The target is a PqqD family protein from Brevundimonas.

Target sequence: MNVSETFVADPEVVASEVDGGAALLDLRSSQYYGLNPVGAFVWDQIQTPKTLDALASAVADAFDVGVSDCRADIARLLEDFASAGVVQRHA

Starting nanobody, numbered sequentially like the target: EVQLQASGGGLVQPGGSLRLSCAASGISVGIRDMSWYRQAPGKQREVVATIYSNGRTDYQDSVEGRFTISRDMAKNTVYLQMNSLKPEDTAVYFCNARLPFSGTVEYWGQGTQVTVSS

Computed backbone of the complex, before any changes:
Amino acid sequence: MNVSETFVADPEVVASEVDGGAALLDLRSSQYYGLNPVGAFVWDQIQTPKTLDALASAVADAFDVGVSDCRADIARLLEDFASAGVVQRHA
Amino acid sequence: EVQLQASGGGLVQPGGSLRLSCAASGISVGIRDMSWYRQAPGKQREVVATIYSNGRTDYQDSVEGRFTISRDMAKNTVYLQMNSLKPEDTAVYFCNARLPFSGTVEYWGQGTQVTVSS
């Protein structure tokens, strides 16, 4: 993924809080997905379009981790969101 | 490359203590939910303790009050402090890391044997 690429939650996916994380329901397929606290935080951030670097910085601040330490994990999460079809990507 | 290395197992008397370590590389223990599982001979692998990315913890009923899961973010390591050990705690112990999304794709460390002899 390139540095200017943005990710935003698909409007057909709804979320509810569960024990500090979240449950996502894709209304198109009736599929449920689970998110841990970091995943839920990222999901909240992408209710508006965000780049990987913006998300990694936000996670680093919120969870007190180094941005370079978390970037790879956040990139993986965004690719998993995309593979599941729950986000839209824009170059 | 992602690696999880579990260590600290051994032979201990009932009532004794052990501390297991799970050193991680290629992932952050602060972003992933991290768990200890155990598997006794002839039994299914079962979750023992979890530390979530927000720092909350959860324990199997049979170990609550005796076992403590913790993490050191600077060392990227998860621990399981096991006190008041019983023969039924005898098992191979495994650590794992779950993705922030769905938790169905996970990384496993090699196990470390804990034996509590009566």

Every structure here is computed, and the binding outcomes are read from those predicted complexes, not measured.

The first variant pairs I31V in CDR1 with R98Y in CDR3, and the predicted call is much stronger binding. V31 keeps the isoleucine's backbone hydrogen bond to target N36 and its packing against target V38, C70 and D73. Neither residue at binder position 98 makes a lasting contact, but binder E106 gains a salt bridge to target R76. Removing a positive charge may ease the approach to that arginine, though the two replacements cannot be credited separately. This variant becomes the reference.

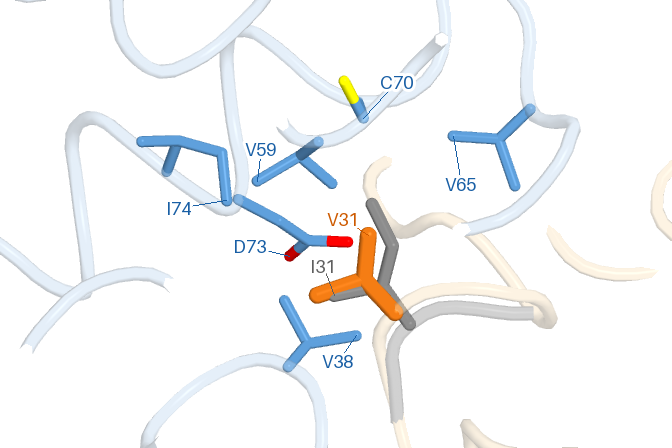
I31V beside target V38, C70 and D73, with the old side chain gray, the new one orange and target residues blue. Each close-up shows one of several predicted models, with close polar atoms joined by dashes; the text counts only contacts that most of the models share.

Introduce S53D in CDR2 and what you get is a steep decline in predicted binding. The serine lies against target V38 and hydrogen bonds to its backbone, whereas with aspartate the model cannot place the binder reliably. This spot probably has little tolerance for a larger, charged side chain. The reference stands.

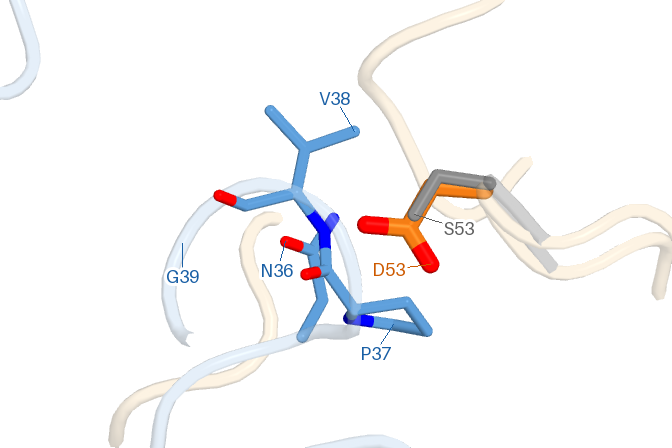
S53D laid onto the reference pose, near target N36, P37, V38 and G39.

Following D33Q in CDR1 and S102Y in CDR3, modelled binding is greatly reduced. In the reference, D33 touches and hydrogen bonds to target N36, and S102 pairs backbone to backbone with target G34. The variant has no dependable pose and is dropped. Either larger side chain could be crowding these close polar contacts.

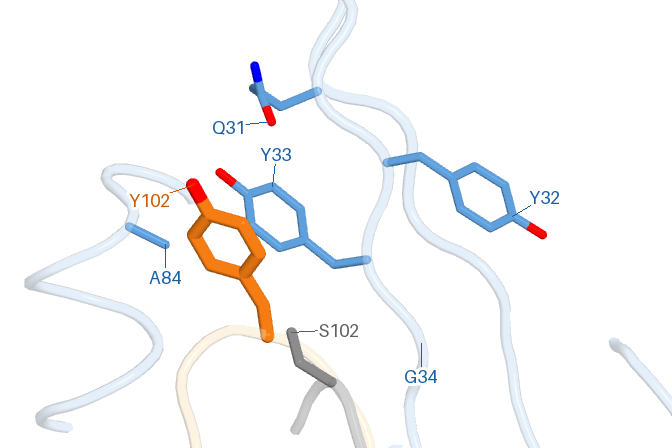
S102Y laid onto the reference pose, near target Y32, Y33 and G34.

In silico, R32K in CDR1 with R56N in CDR2 should lower affinity sharply. Lysine preserves the arginine's salt bridge to target D73, and N56 gives up only a glancing contact with target D19. These small differences do not explain so large a drop, and neither replacement is kept.

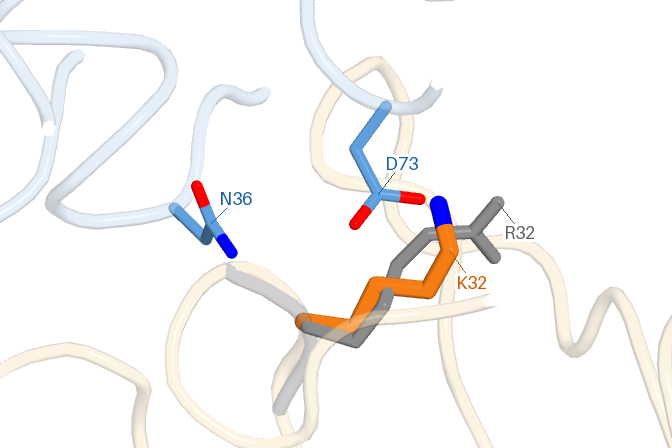
R32K with target N36 and D73.

With R32Y in CDR1 and L99N and G103A in CDR3, the binder is predicted to outperform the reference. R32 formed a salt bridge with target D73 but also sat near the like charge of target R76. Tyrosine rests against D73 and hydrogen bonds to R76, so a neutral, polar ring may suit this patch of mixed charge. N99 and A103, like their predecessors, only graze the target.

Elsewhere, the backbone of binder G26 gains a hydrogen bond to R76, while the E106 salt bridge, the S102 backbone bond and the contact of V31 with target C70 disappear. The gain belongs to the three replacements as a set, and all enter the new reference.

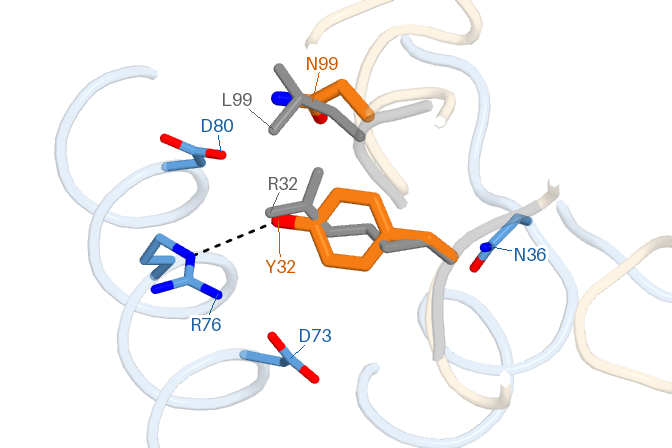
R32Y and L99N with target N36, D73, R76 and D80.

Modeling suggests that, upon I27T and S28L in CDR1, the binder loses much of its affinity. Position 27 makes only marginal contact either way. L28, however, lacks the backbone hydrogen bond that S28 made to target D73, and the bond from binder G26 to target R76 goes too. The loop seems to have slipped against the target's helix, so the reference is retained.

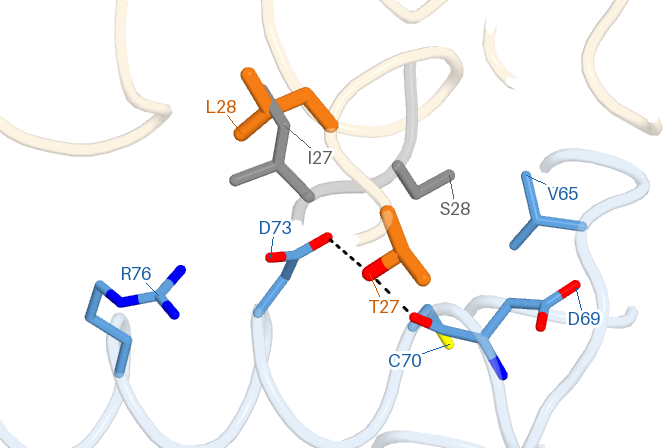
S28L and I27T with target D69, C70, D73 and R76.

Next come P100Y and A103S in CDR3, and the predicted call is reduced binding. The proline's backbone hydrogen bonds to that of target N36, while tyrosine loses this bond and leans on target R76 instead. S103 loses the alanine's faint contact with target G34. A new hydrogen bond from binder Y32 to target D73 apparently does not compensate, and the pair is set aside.

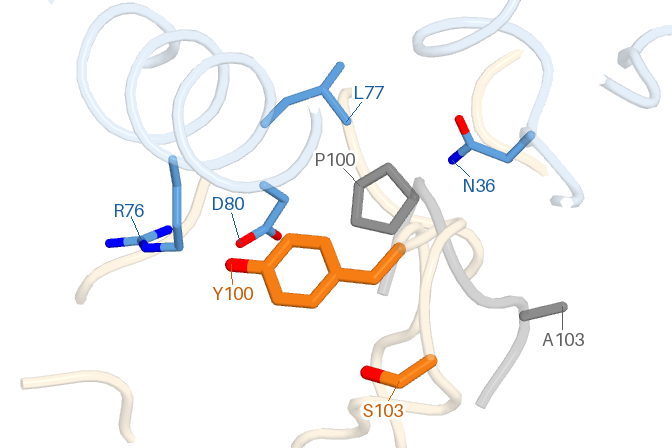
P100Y and A103S with target N36, R76, L77 and D80.

Introduce P100I alone and the result is a decline in computed binding. Isoleucine keeps the backbone bond to target N36 and adds packing against N36 and L77. Binder Y32, F101 and S102 also gain contacts, so the contacts do not account for the result. Proline may matter because its ring holds CDR3 in shape, and it stays.

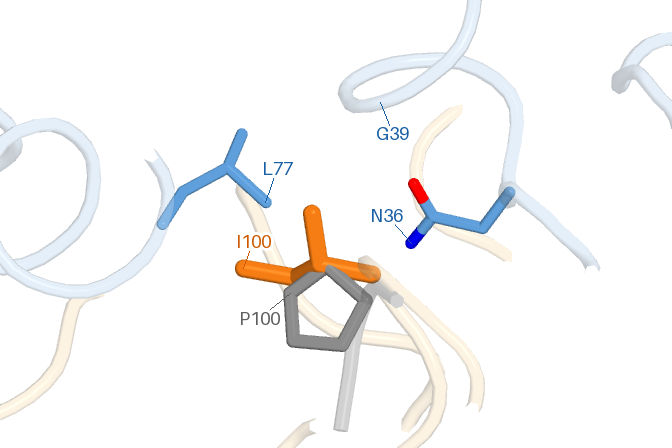
P100I with target N36, G39 and L77.

Following D33G in CDR1 and S53L in CDR2, predicted binding is far weaker. The model finds no reliable arrangement for the complex. Glycine removes the side chain that engaged target N36, and leucine puts bulk where serine bonded to the backbone of target V38. Either could be responsible, and both are discarded.

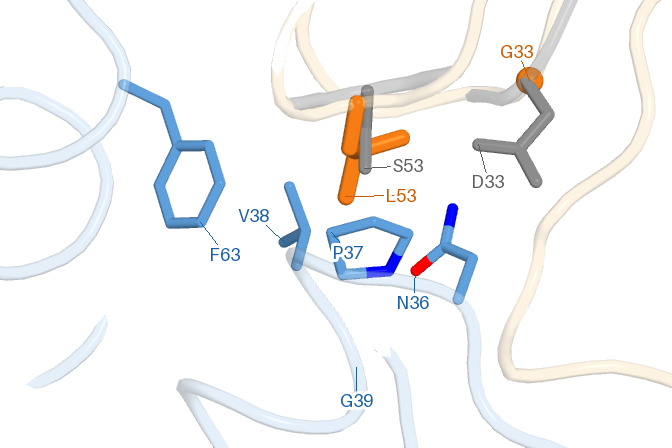
S53L and D33G laid onto the reference pose, near target N36, P37, V38 and F63.

In silico, G30A with Y32L, both in CDR1, should cut affinity substantially. Alanine turns a light touch on target V65 into real packing. Leucine, though, gives up the tyrosine's contact with target D73 and its hydrogen bond to R76, and merely brushes N36. A purely hydrophobic side chain may be a poor partner for that charged patch, although alanine could also restrict the loop. The reference is unchanged.

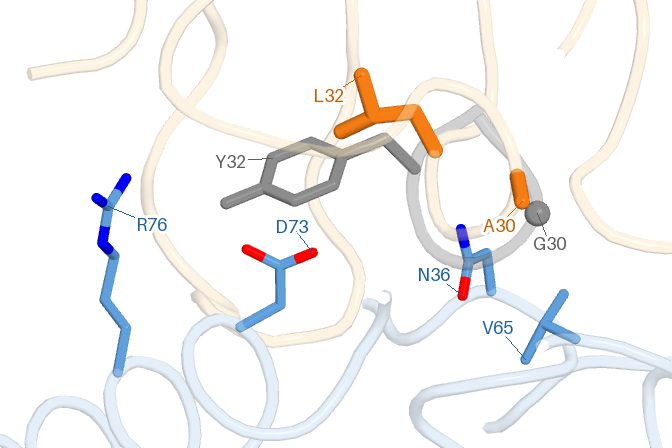
Y32L and G30A with target N36, V65, D73 and R76.

With G26Y in CDR1 and F101H and Y107A in CDR3, the binder is expected to fall far short of the reference. It has no trustworthy pose. In the reference, G26 bonds to target R76 through its backbone, Y107 just reaches the same arginine, and F101 nestles among target Y33, L35, D80, F81 and A84. A polar histidine in that mostly hydrophobic pocket is a plausible cause, but it is not tested alone. None of the three is kept.

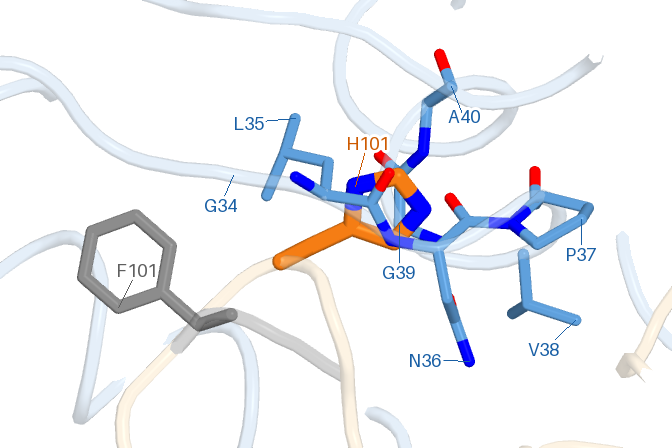
F101H laid onto the reference pose, near target G34, L35 and N36.

Modeling suggests that, upon R56Y in CDR2, the binder loses affinity. The arginine's slight contact with target D19 vanishes, even as binder P100 and S102 gain contacts. Both neutral residues tried here lose touch with D19, so attraction between opposite charges may count for more than the faint contact implies. R56 remains.

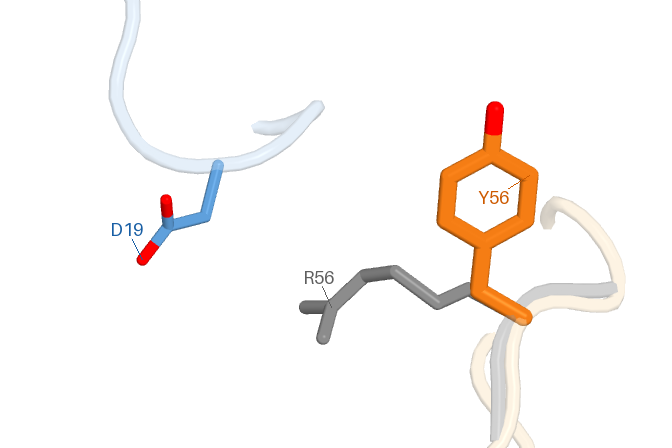
R56Y with target D19.

The next variant carries F101Y in CDR3, and the predicted call is much weaker binding. Phenylalanine fills the pocket of target Y33, L35, D80, F81 and A84, but tyrosine ends up outside it, only skimming D73. The sole chemical difference is a hydroxyl, which suggests that the pocket lacks either room or a hydrogen bond partner for it. Phenylalanine is retained.

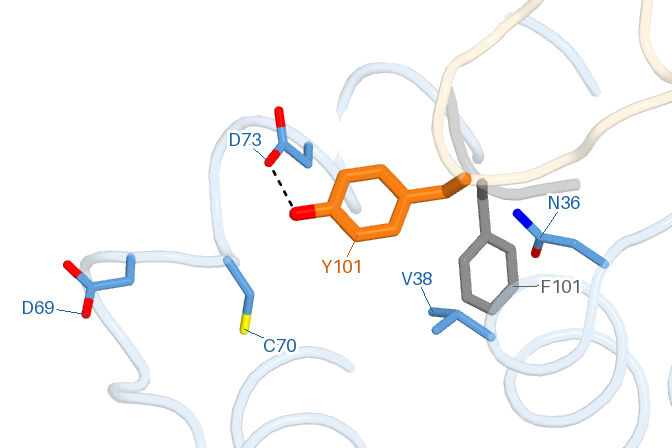
F101Y with the old binder laid onto the new pose, near target N36, V38 and D73.

Introduce T104G in CDR3 and what you get is an improvement in predicted binding. Threonine made no persistent contact and glycine only grazes target D80, so the effect looks indirect. Binder S28 gains hydrogen bonds to target D73 and the backbone of D69, and binder S53 gains one to target N36, while binder Y32 stops packing against D73. Glycine's flexibility may let CDR3 relax and the other loops settle. This variant is now the reference.

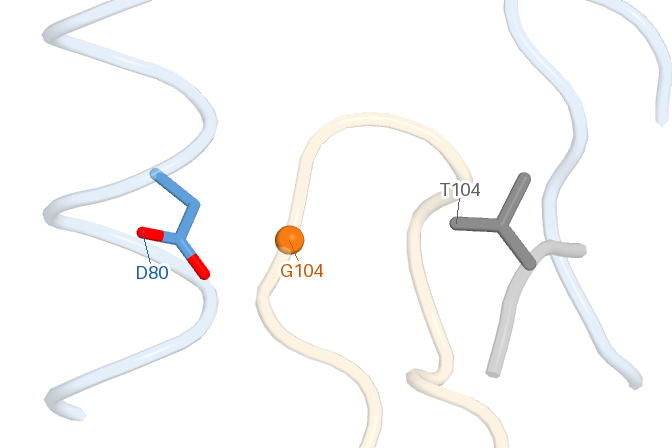
T104G with the old binder laid onto the new pose, near target D80.

Following S28H in CDR1 and P100T and F101L in CDR3, modelled binding is markedly reduced. H28 trades the serine's hydrogen bonds for packing against target V65 and D69, and T100 touches target N36 without the backbone bond. L101 reaches only L35 and F81 in the target's pocket, suggesting that leucine fills it less well than an aromatic ring. Binder Y32 regains contact with target D73, while framework M73 loses target V65. The blame cannot be divided, and the reference holds.

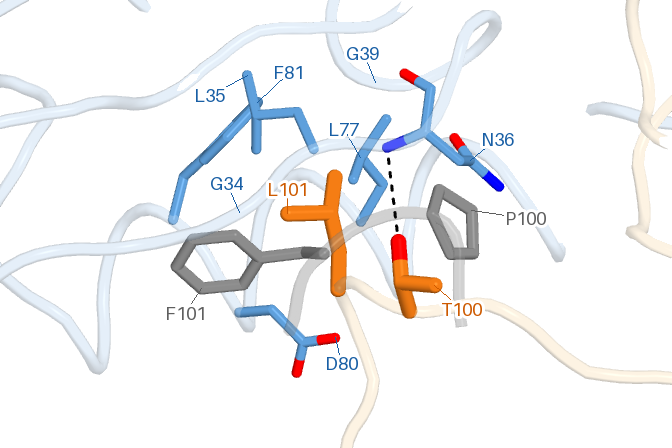
F101L and P100T with target L35, N36, L77, D80 and F81.

In silico, G26D in CDR1 with S53F in CDR2 should lower affinity severely. No convincing pose emerges, and the pair is dropped. The reference uses the G26 backbone to bond to target R76, and S53 to bond to target N36 and the V38 backbone. G26D may contribute, but every larger residue tried at position 53 accompanies a lost pose, which points to a tight fit there.

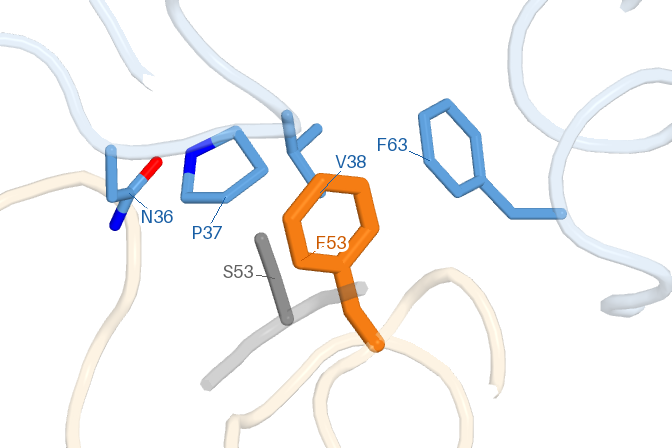
S53F laid near target N36, P37, V38 and F63.

The best design overall carries I31V, R32Y, R98Y, L99N, G103A and T104G. It has a confidently modelled interface and is predicted to bind far better than the starting nanobody.

Final sequence: EVQLQASGGGLVQPGGSLRLSCAASGISVGVYDMSWYRQAPGKQREVVATIYSNGRTDYQDSVEGRFTISRDMAKNTVYLQMNSLKPEDTAVYFCNAYNPFSAGVEYWGQGTQVTVSS

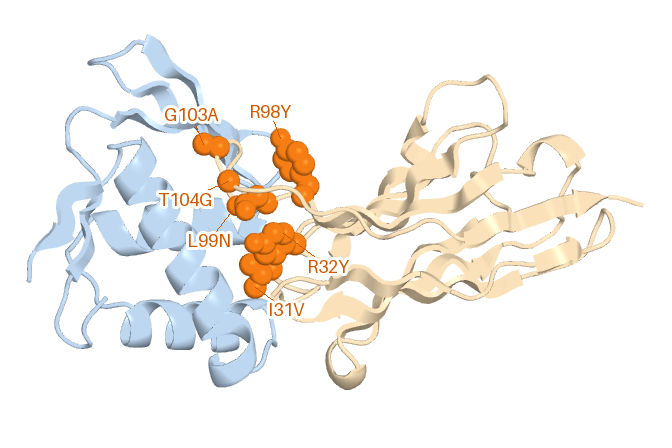
The whole final complex, with the target pale blue, the binder pale orange and side chains that differ from the start as orange spheres.

Against this target, the predictions favor a phenylalanine at binder position 101, seated among target Y33, L35, L77, D80, F81 and A84. They also favor a network of hydrogen bonds along the target's G34 to V38 stretch, supplied by the backbones of binder V31 and P100, the aspartate at 33 and the small serines at 53 and 102. On the helical face, binder G26 and S28 provide close hydrogen bonds to target D69, D73 and R76, while R56 suits the acidic target D19. Tyrosine is the best supported choice at binder position 32, though it arrives with other replacements and has no firm contact in the final model. Glycine at 104 appears to help indirectly.

The predictions argue against polar or smaller substitutes for F101, anything bulkier than serine at 53, replacing P100, and removing the charge at 56. They also caution against trading the hydrogen bonds of CDR1 for extra packing.